The target is an anti-sigma factor antagonist from Actinokineospora.

Target sequence: MNNEPVTATVERGEGRVVVRVSGEVDMATAPVLAEALDRAFTGGDPARVVVDLTGVSFFASSGLALLAQTSARARDTDTDVVVVVAPGGPTERAITVTSMDRSIRVVHDLAGATSDSA

Starting binder sequence: MRISLEEFYEREKGFDKAVYEEYPGYAYVILIKQIGDKLLYQFWRVDYKKKTADLLEEYILPIPPEFANN

Every structure and binding outcome here comes from computation, and none has been measured.

## Round 1

Q: What do Y28R, Y59H and P64N do to the starting binder?

A: Predicted affinity is higher, and this variant becomes the parent sequence. Binder Arg28 and His59 keep their predecessors' contacts, with target Met27 and with target Ala68 and Gln69 respectively. Loop residue Asn64 trades proline's packing on target Ser103 for a backbone hydrogen bond with target Arg102, plausibly helped by the backbone NH that proline lacks. Binder Glu57 also gains a hydrogen bond to target Gln69. No single substitution can be credited.

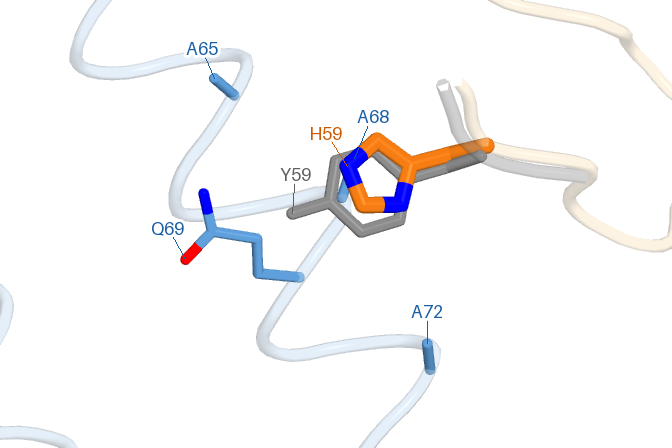
Y59H near target Ala68 and Gln69, with the old side chain gray, the new one orange and target residues blue. Here and below, any dashes link polar atoms that lie close in one sampled model; the description keeps to bonds found in a majority of the models.

## Round 2

Q: How does the binder fare with Y41W and L61G?

A: It is far inferior by the score, so the parent sequence stays. Binder Tyr41 hydrogen-bonds to the backbone of target Thr98, Ser99 and Met100, whereas the bulkier tryptophan keeps only the Thr98 bond. Glycine removes the leucine side chain that rested on target Ala68 and Ser103. Either loss could matter.

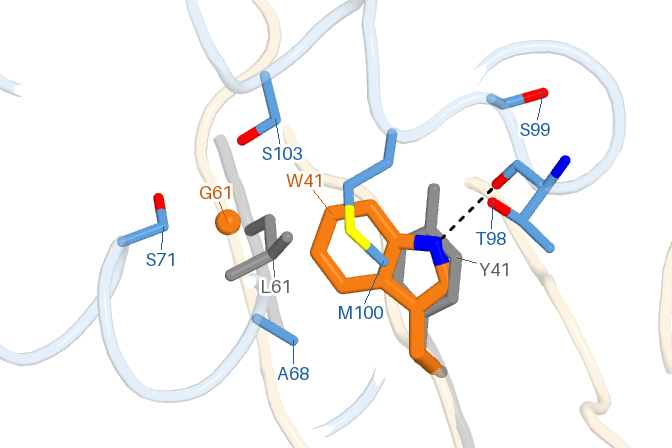
Y41W and L61G with target Ala68, Thr98, Ser99, Met100 and Ser103.

## Round 3

Q: What follows from Y26H, I63N and A68L in the binder?

A: Predicted affinity is lower, and none is kept. Position 26 only grazes target Met27 either way. In the binder's loop, Asn63 replaces packing on target Arg102 with a hydrogen bond, while Leu68 reaches Arg102 but loses alanine's backbone bond with target Asp101. Binder Gln34 also loses its bond to Arg102, so the new contacts may not repay those displaced.

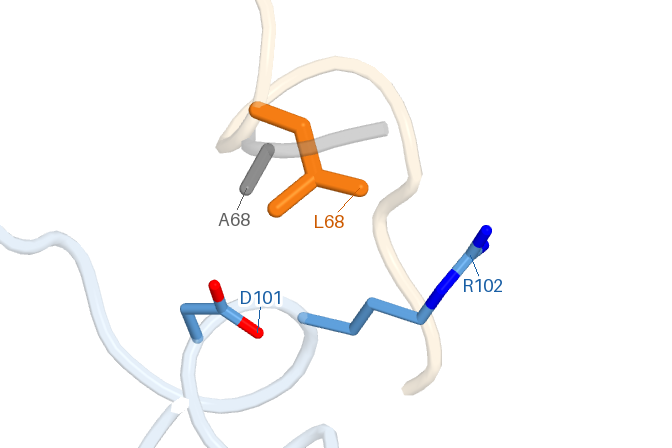
A68L beside target Asp101 and Arg102.

## Round 4

Q: What happens with Q34D, F43V and A68W?

A: The variant is far inferior by the score and is dropped. It has no reliable modelled placement, so only the old contacts offer clues. Aspartate may be too short to reproduce binder Gln34's hydrogen bond to target Arg102, and valine offers less surface than binder Phe43 to target Leu64 and Ala65. Tryptophan also adds bulk where the binder's loop meets target Asp101.

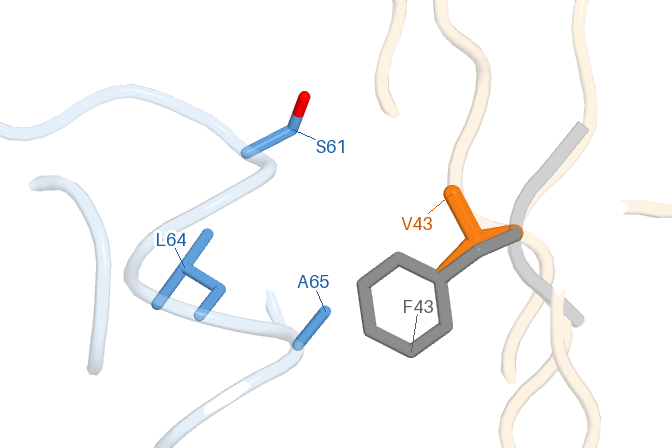
F43V overlooking target Ser61, Leu64 and Ala65.

## Round 5

Q: How do F43H, P62N and I63R compare with the parent sequence?

A: Predicted affinity is much lower, and the parent sequence stands. The binding arrangement becomes uncertain. Histidine puts a polar ring where binder Phe43 met nonpolar target Leu64 and Ala65, asparagine removes the proline lying against target Arg75, and Arg63 could bring like charges together at target Arg102. Their effects cannot be separated.

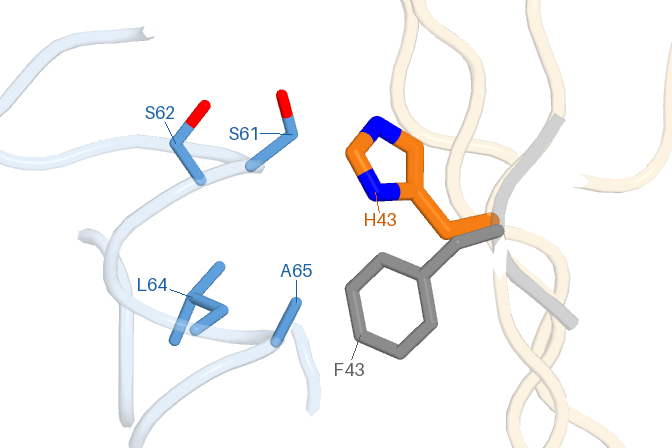
F43H laid onto the earlier pose, near target Leu64 and Ala65.

## Round 6

Q: What is the effect of Q34P with N70Y?

A: By the score, the pair is far inferior and is discarded. Binder Gln34 hydrogen-bonded to target Arg102 and binder Asn70 lay against it, but neither replacement keeps a stable target contact. Proline may also distort the binder's third strand, since it cannot donate a backbone hydrogen bond.

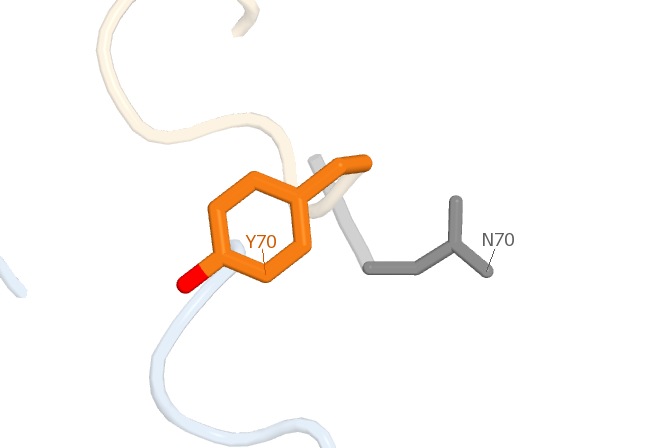
N70Y with the old binder laid onto the new pose and no target residue close enough to draw.

## Round 7

Q: Where do E21R and L39A leave the design?

A: They leave predicted affinity much lower and are not retained. No dependable complex emerges. In the parent sequence, Glu21 on the second strand touches target Ala60 and hydrogen-bonds to both the backbone and side chain of target Ser61. Arginine reverses the charge and cannot accept those bonds, while alanine trims the leucine that met target Ser99.

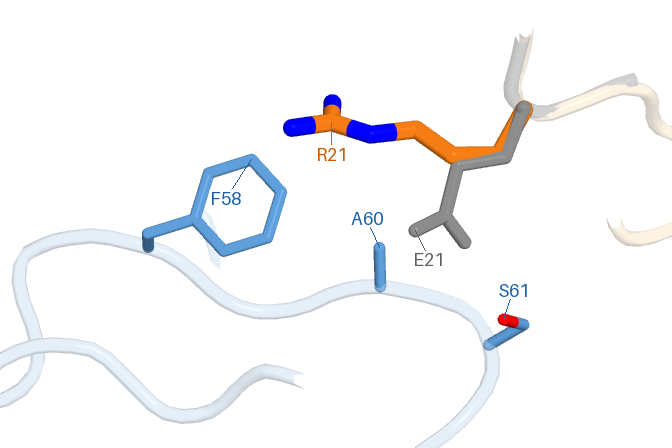
E21R laid onto the earlier pose, by target Phe58, Ala60 and Ser61.

## Round 8

Q: What does H59Y do on its own?

A: Predicted affinity is essentially unchanged, and the parent sequence keeps His59. Either ring on the binder's fifth strand lies against target Ala68 and Gln69. Binder Glu57 loses its hydrogen bond to Gln69 at no evident cost. This suggests that the gain in round 1 owes more to Y28R, P64N or both.

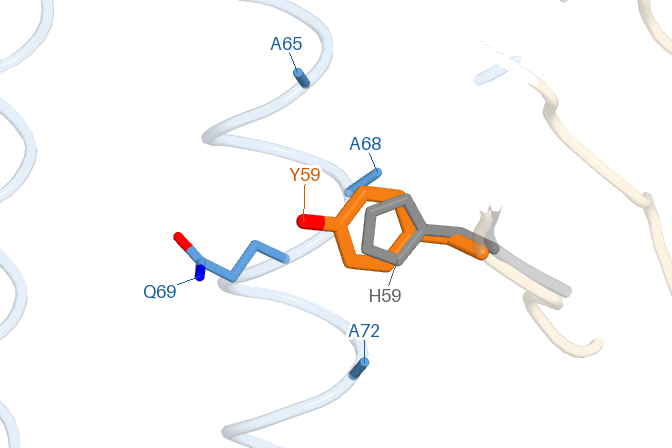
H59Y beside target Ala65, Ala68, Gln69 and Ala72.

## Round 9

Q: How does the combination of E21A, F43Y and I63R perform?

A: It proves far inferior by the score and is set aside. Its position on the target is unresolved. Alanine cannot make binder Glu21's hydrogen bonds to target Ser61, tyrosine adds a hydroxyl near target Leu64 and Ala65, and arginine replaces the isoleucine against target Arg102. Any of these might be responsible.

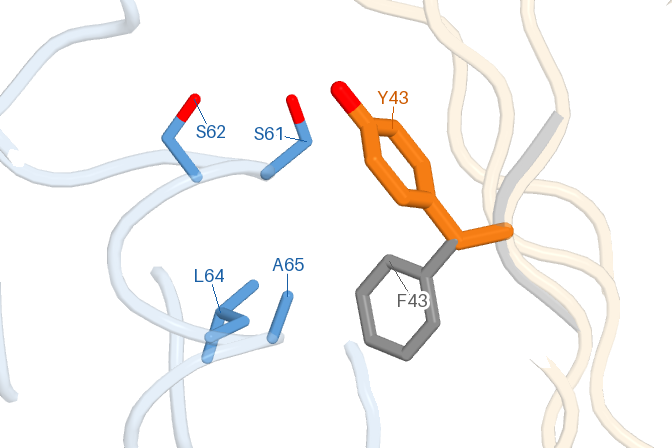
F43Y laid onto the earlier pose, near target Ser61, Leu64 and Ala65.

## Round 10

Q: What comes of F67Q in the binder's loop?

A: This substitution lowers predicted affinity, so Phe67 stays. The phenyl ring spans target Arg102, Ser103, Ile104 and Arg105, whereas glutamine reaches only the arginines. Binder Leu61 also loses a backbone hydrogen bond to target Ser103. A broad nonpolar side chain seems to cover this stretch better than a flexible polar one.

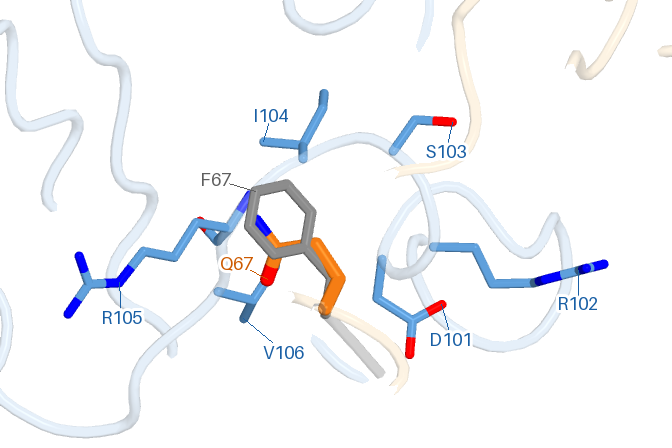
F67Q alongside target Arg102, Ser103, Ile104 and Arg105.

## Round 11

Q: What is the result of E21K alone?

A: Predicted affinity is far lower, and Glu21 remains. This one substitution is enough to leave the binder without a convincing placement. Lysine donates hydrogen bonds but cannot accept them as a carboxylate does, so the likely cause is the loss of glutamate's hold on target Ser61. That could also account for rounds 7 and 9.

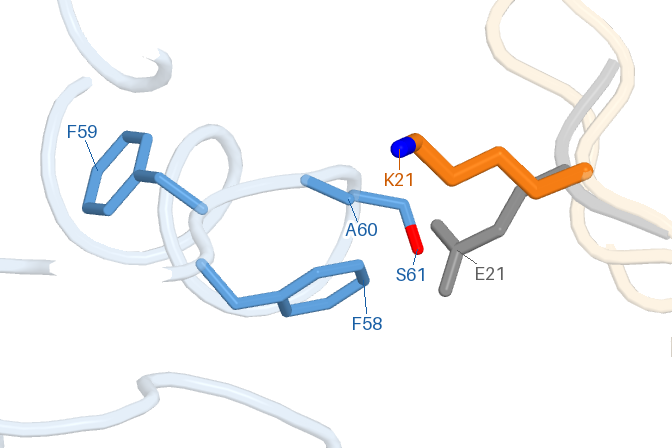
E21K laid onto the earlier pose, by target Phe58, Ala60 and Ser61.

## Round 12

Q: How does F43S fare by itself?

A: The design is far inferior by the score, and Phe43 is retained. Again the complex cannot be modelled with confidence. Small, polar serine presumably leaves target Leu64 and Ala65 uncovered, where the ring on the binder's fourth strand supplied hydrophobic packing. The earlier valine, histidine and tyrosine variants are consistent with a need for a ring that is both large and nonpolar.

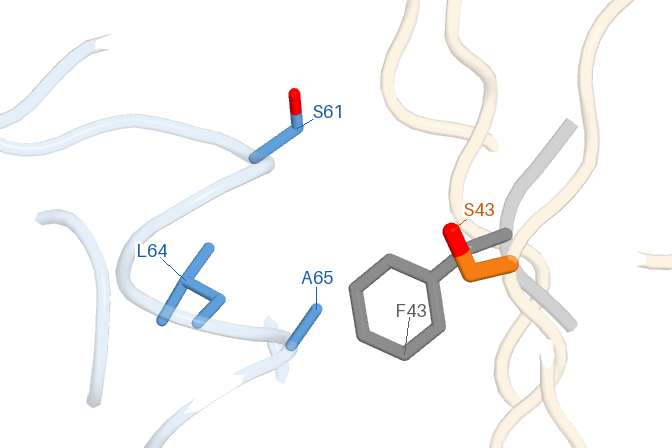
F43S facing target Ser61, Leu64 and Ala65.

## Round 13

Q: What changes with Q42E and R45F?

A: The variant is superior by the score and becomes the parent sequence. Both positions lie on the binder's fourth strand, and neither touches the target consistently before or after. Contacts therefore do not explain the gain. An effect on the binder's fold or overall charge is possible.

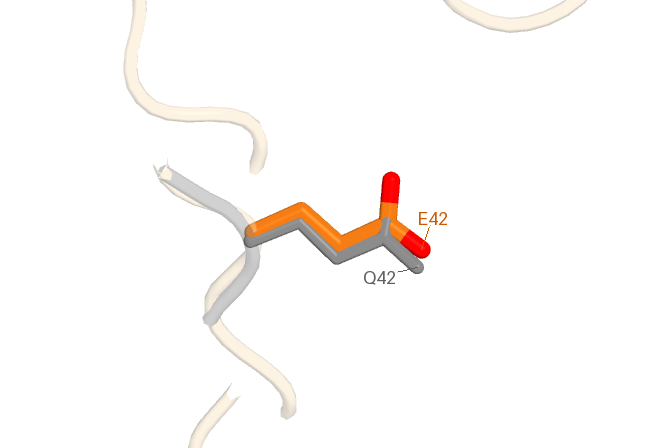
Q42E, with no target residue close enough to draw.

## Round 14

Q: What do P62A and F67M do together?

A: Predicted affinity is lower, and neither is adopted. Binder Ala62 keeps the backbone hydrogen bond to target Ser103 but loses proline's packing on target Arg75. Binder Met67 reaches the same target residues as phenylalanine, Arg102 through Arg105. The missing Arg75 contact may matter, as may replacing rigid residues with more flexible ones.

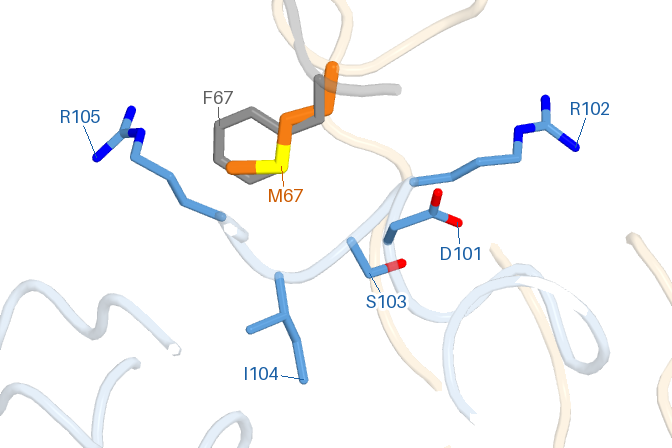
F67M alongside target Arg102, Ser103, Ile104 and Arg105.

## Round 15

Q: How does A18P affect the design?

A: With proline, predicted affinity is higher, and the substitution joins the parent sequence. Neither residue makes lasting contact with the target, so the cause is unclear. Position 18 lies on the binder's second strand between Lys17 and Val19, and proline might steady these neighbors near target Val97 and Thr98.

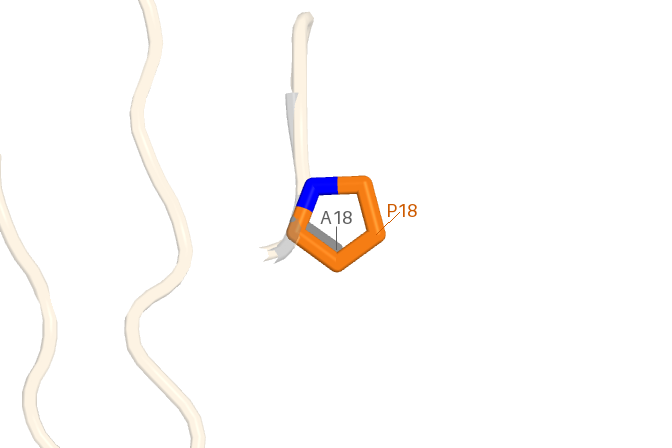
A18P, with no target residue near enough to be shown.

## Round 16

Q: What happens when F43Y accompanies I63M and F67L?

A: The result is far inferior by the score, leaving the parent sequence in place. No trustworthy arrangement is found. Binder Phe43 now rests on target Ser61, Leu64 and Ala65, where an added hydroxyl may fit poorly. However, the loop substitutions also alter side chains that meet target Arg102, so tyrosine cannot be singled out.

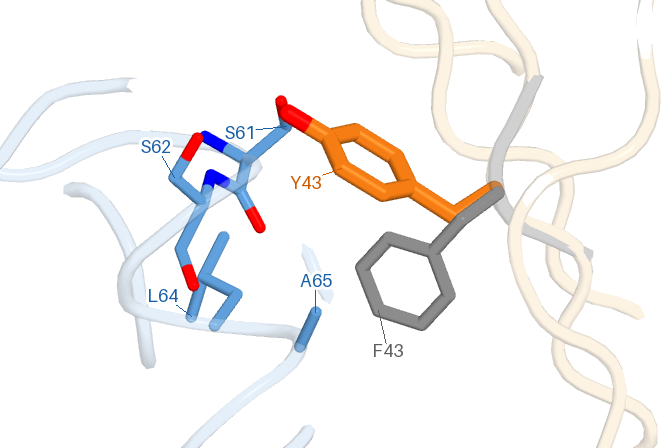
F43Y laid onto the earlier pose, beside target Ser61, Ser62, Leu64 and Ala65.

## Round 17

Q: What is the outcome of E21F, F43I and L61H?

A: Much lower predicted affinity rules out this set, and its binding geometry is in doubt. Phenylalanine cannot make binder Glu21's hydrogen bonds to target Ser61. Isoleucine is hydrophobic but lacks binder Phe43's flat ring, and histidine brings polarity to binder Leu61's site against target Ala68, Ser71 and Ser103. Each is a plausible contributor.

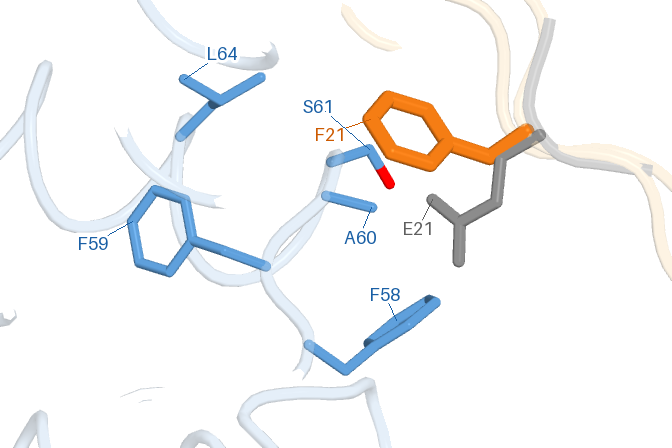
E21F laid onto the earlier pose, near target Phe58, Ala60, Ser61 and Leu64.

## Round 18

Q: How do I60A and L61A compare with the parent sequence?

A: They are far inferior by the score and are not carried forward. Binder position 60 loses its backbone hydrogen bond to target Arg75 and only brushes target Ala72. Binder Ala61 scarcely reaches target Ala68, Ser71 and Ser103, which leucine packed against. As in round 2, shrinking position 61 may leave a gap, although neither round tests it alone.

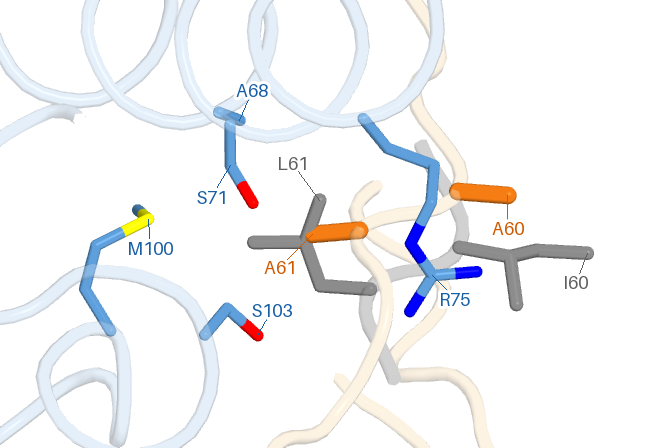
I60A and L61A with target Ala68, Ser71, Arg75 and Ser103.

## Round 19

Q: What does N69Y do in the binder's loop?

A: Predicted affinity is far lower, so Asn69 stays. The asparagine has no persistent target contact, yet the tyrosine variant cannot be placed reliably. The contacts give no explanation, though a bulky ring might disturb the loop carrying binder Phe67.

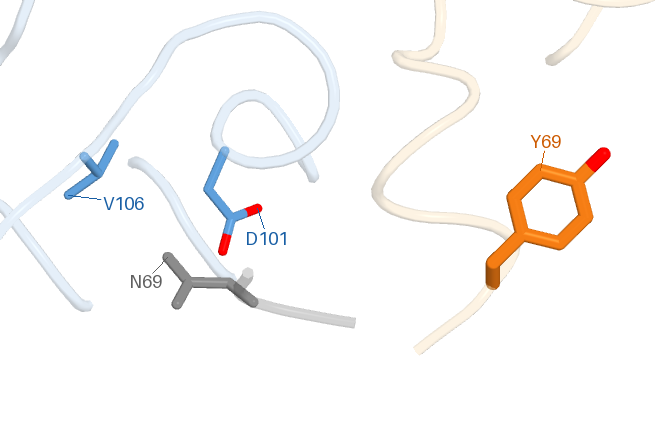
N69Y laid onto the earlier pose, near target Asp101 and Val106.

## What the target wants

The best design comes from round 15 and carries A18P, Y28R, Q42E, R45F, Y59H and P64N. Its predicted affinity is much higher than the starting binder's, and its interface is modelled with confidence.

Final binder sequence: MRISLEEFYEREKGFDKPVYEEYPGYARVILIKQIGDKLLYEFWFVDYKKKTADLLEEHILPINPEFANN

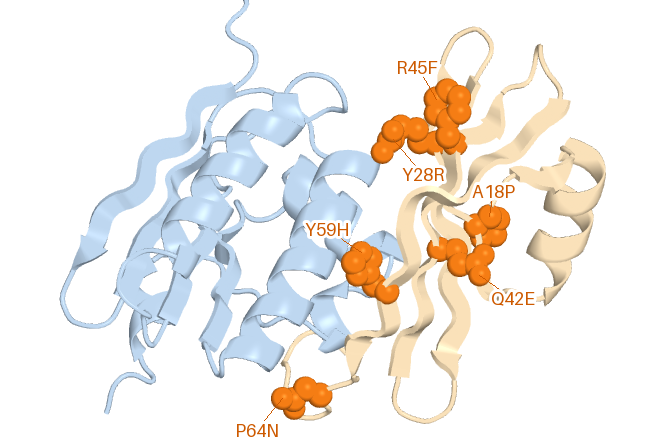
The final complex, with the target pale blue, the binder pale orange and side chains that differ from the start as orange spheres.

The predictions most clearly favor a hydrogen-bond acceptor, glutamate, at binder position 21 for target Ser61, and a large nonpolar ring, phenylalanine, at 43 for target Leu64 and Ala65. Phenylalanine is also favored at 67, across target Arg102 to Arg105. In the final model, binder Arg28 adds hydrogen bonds to target Ser61 and Ser62.

Evidence from combined substitutions supports keeping binder Tyr41 for hydrogen bonds to the backbone of target Thr98 and Met100, and hydrophobic Leu61 against target Ala68, Ser71 and Ser103. It likewise supports binder Pro62 at target Arg75, and binder Gln34 and Ile63 at target Arg102. Position 59 accepts histidine or tyrosine. Binder Pro18 and the Glu42 and Phe45 pair are favored without steady target contact.

The predictions argue against positive charge at binder position 21, small or polar side chains at 43, glutamine at 67 and tyrosine at 69, and more tentatively against shrinking 61.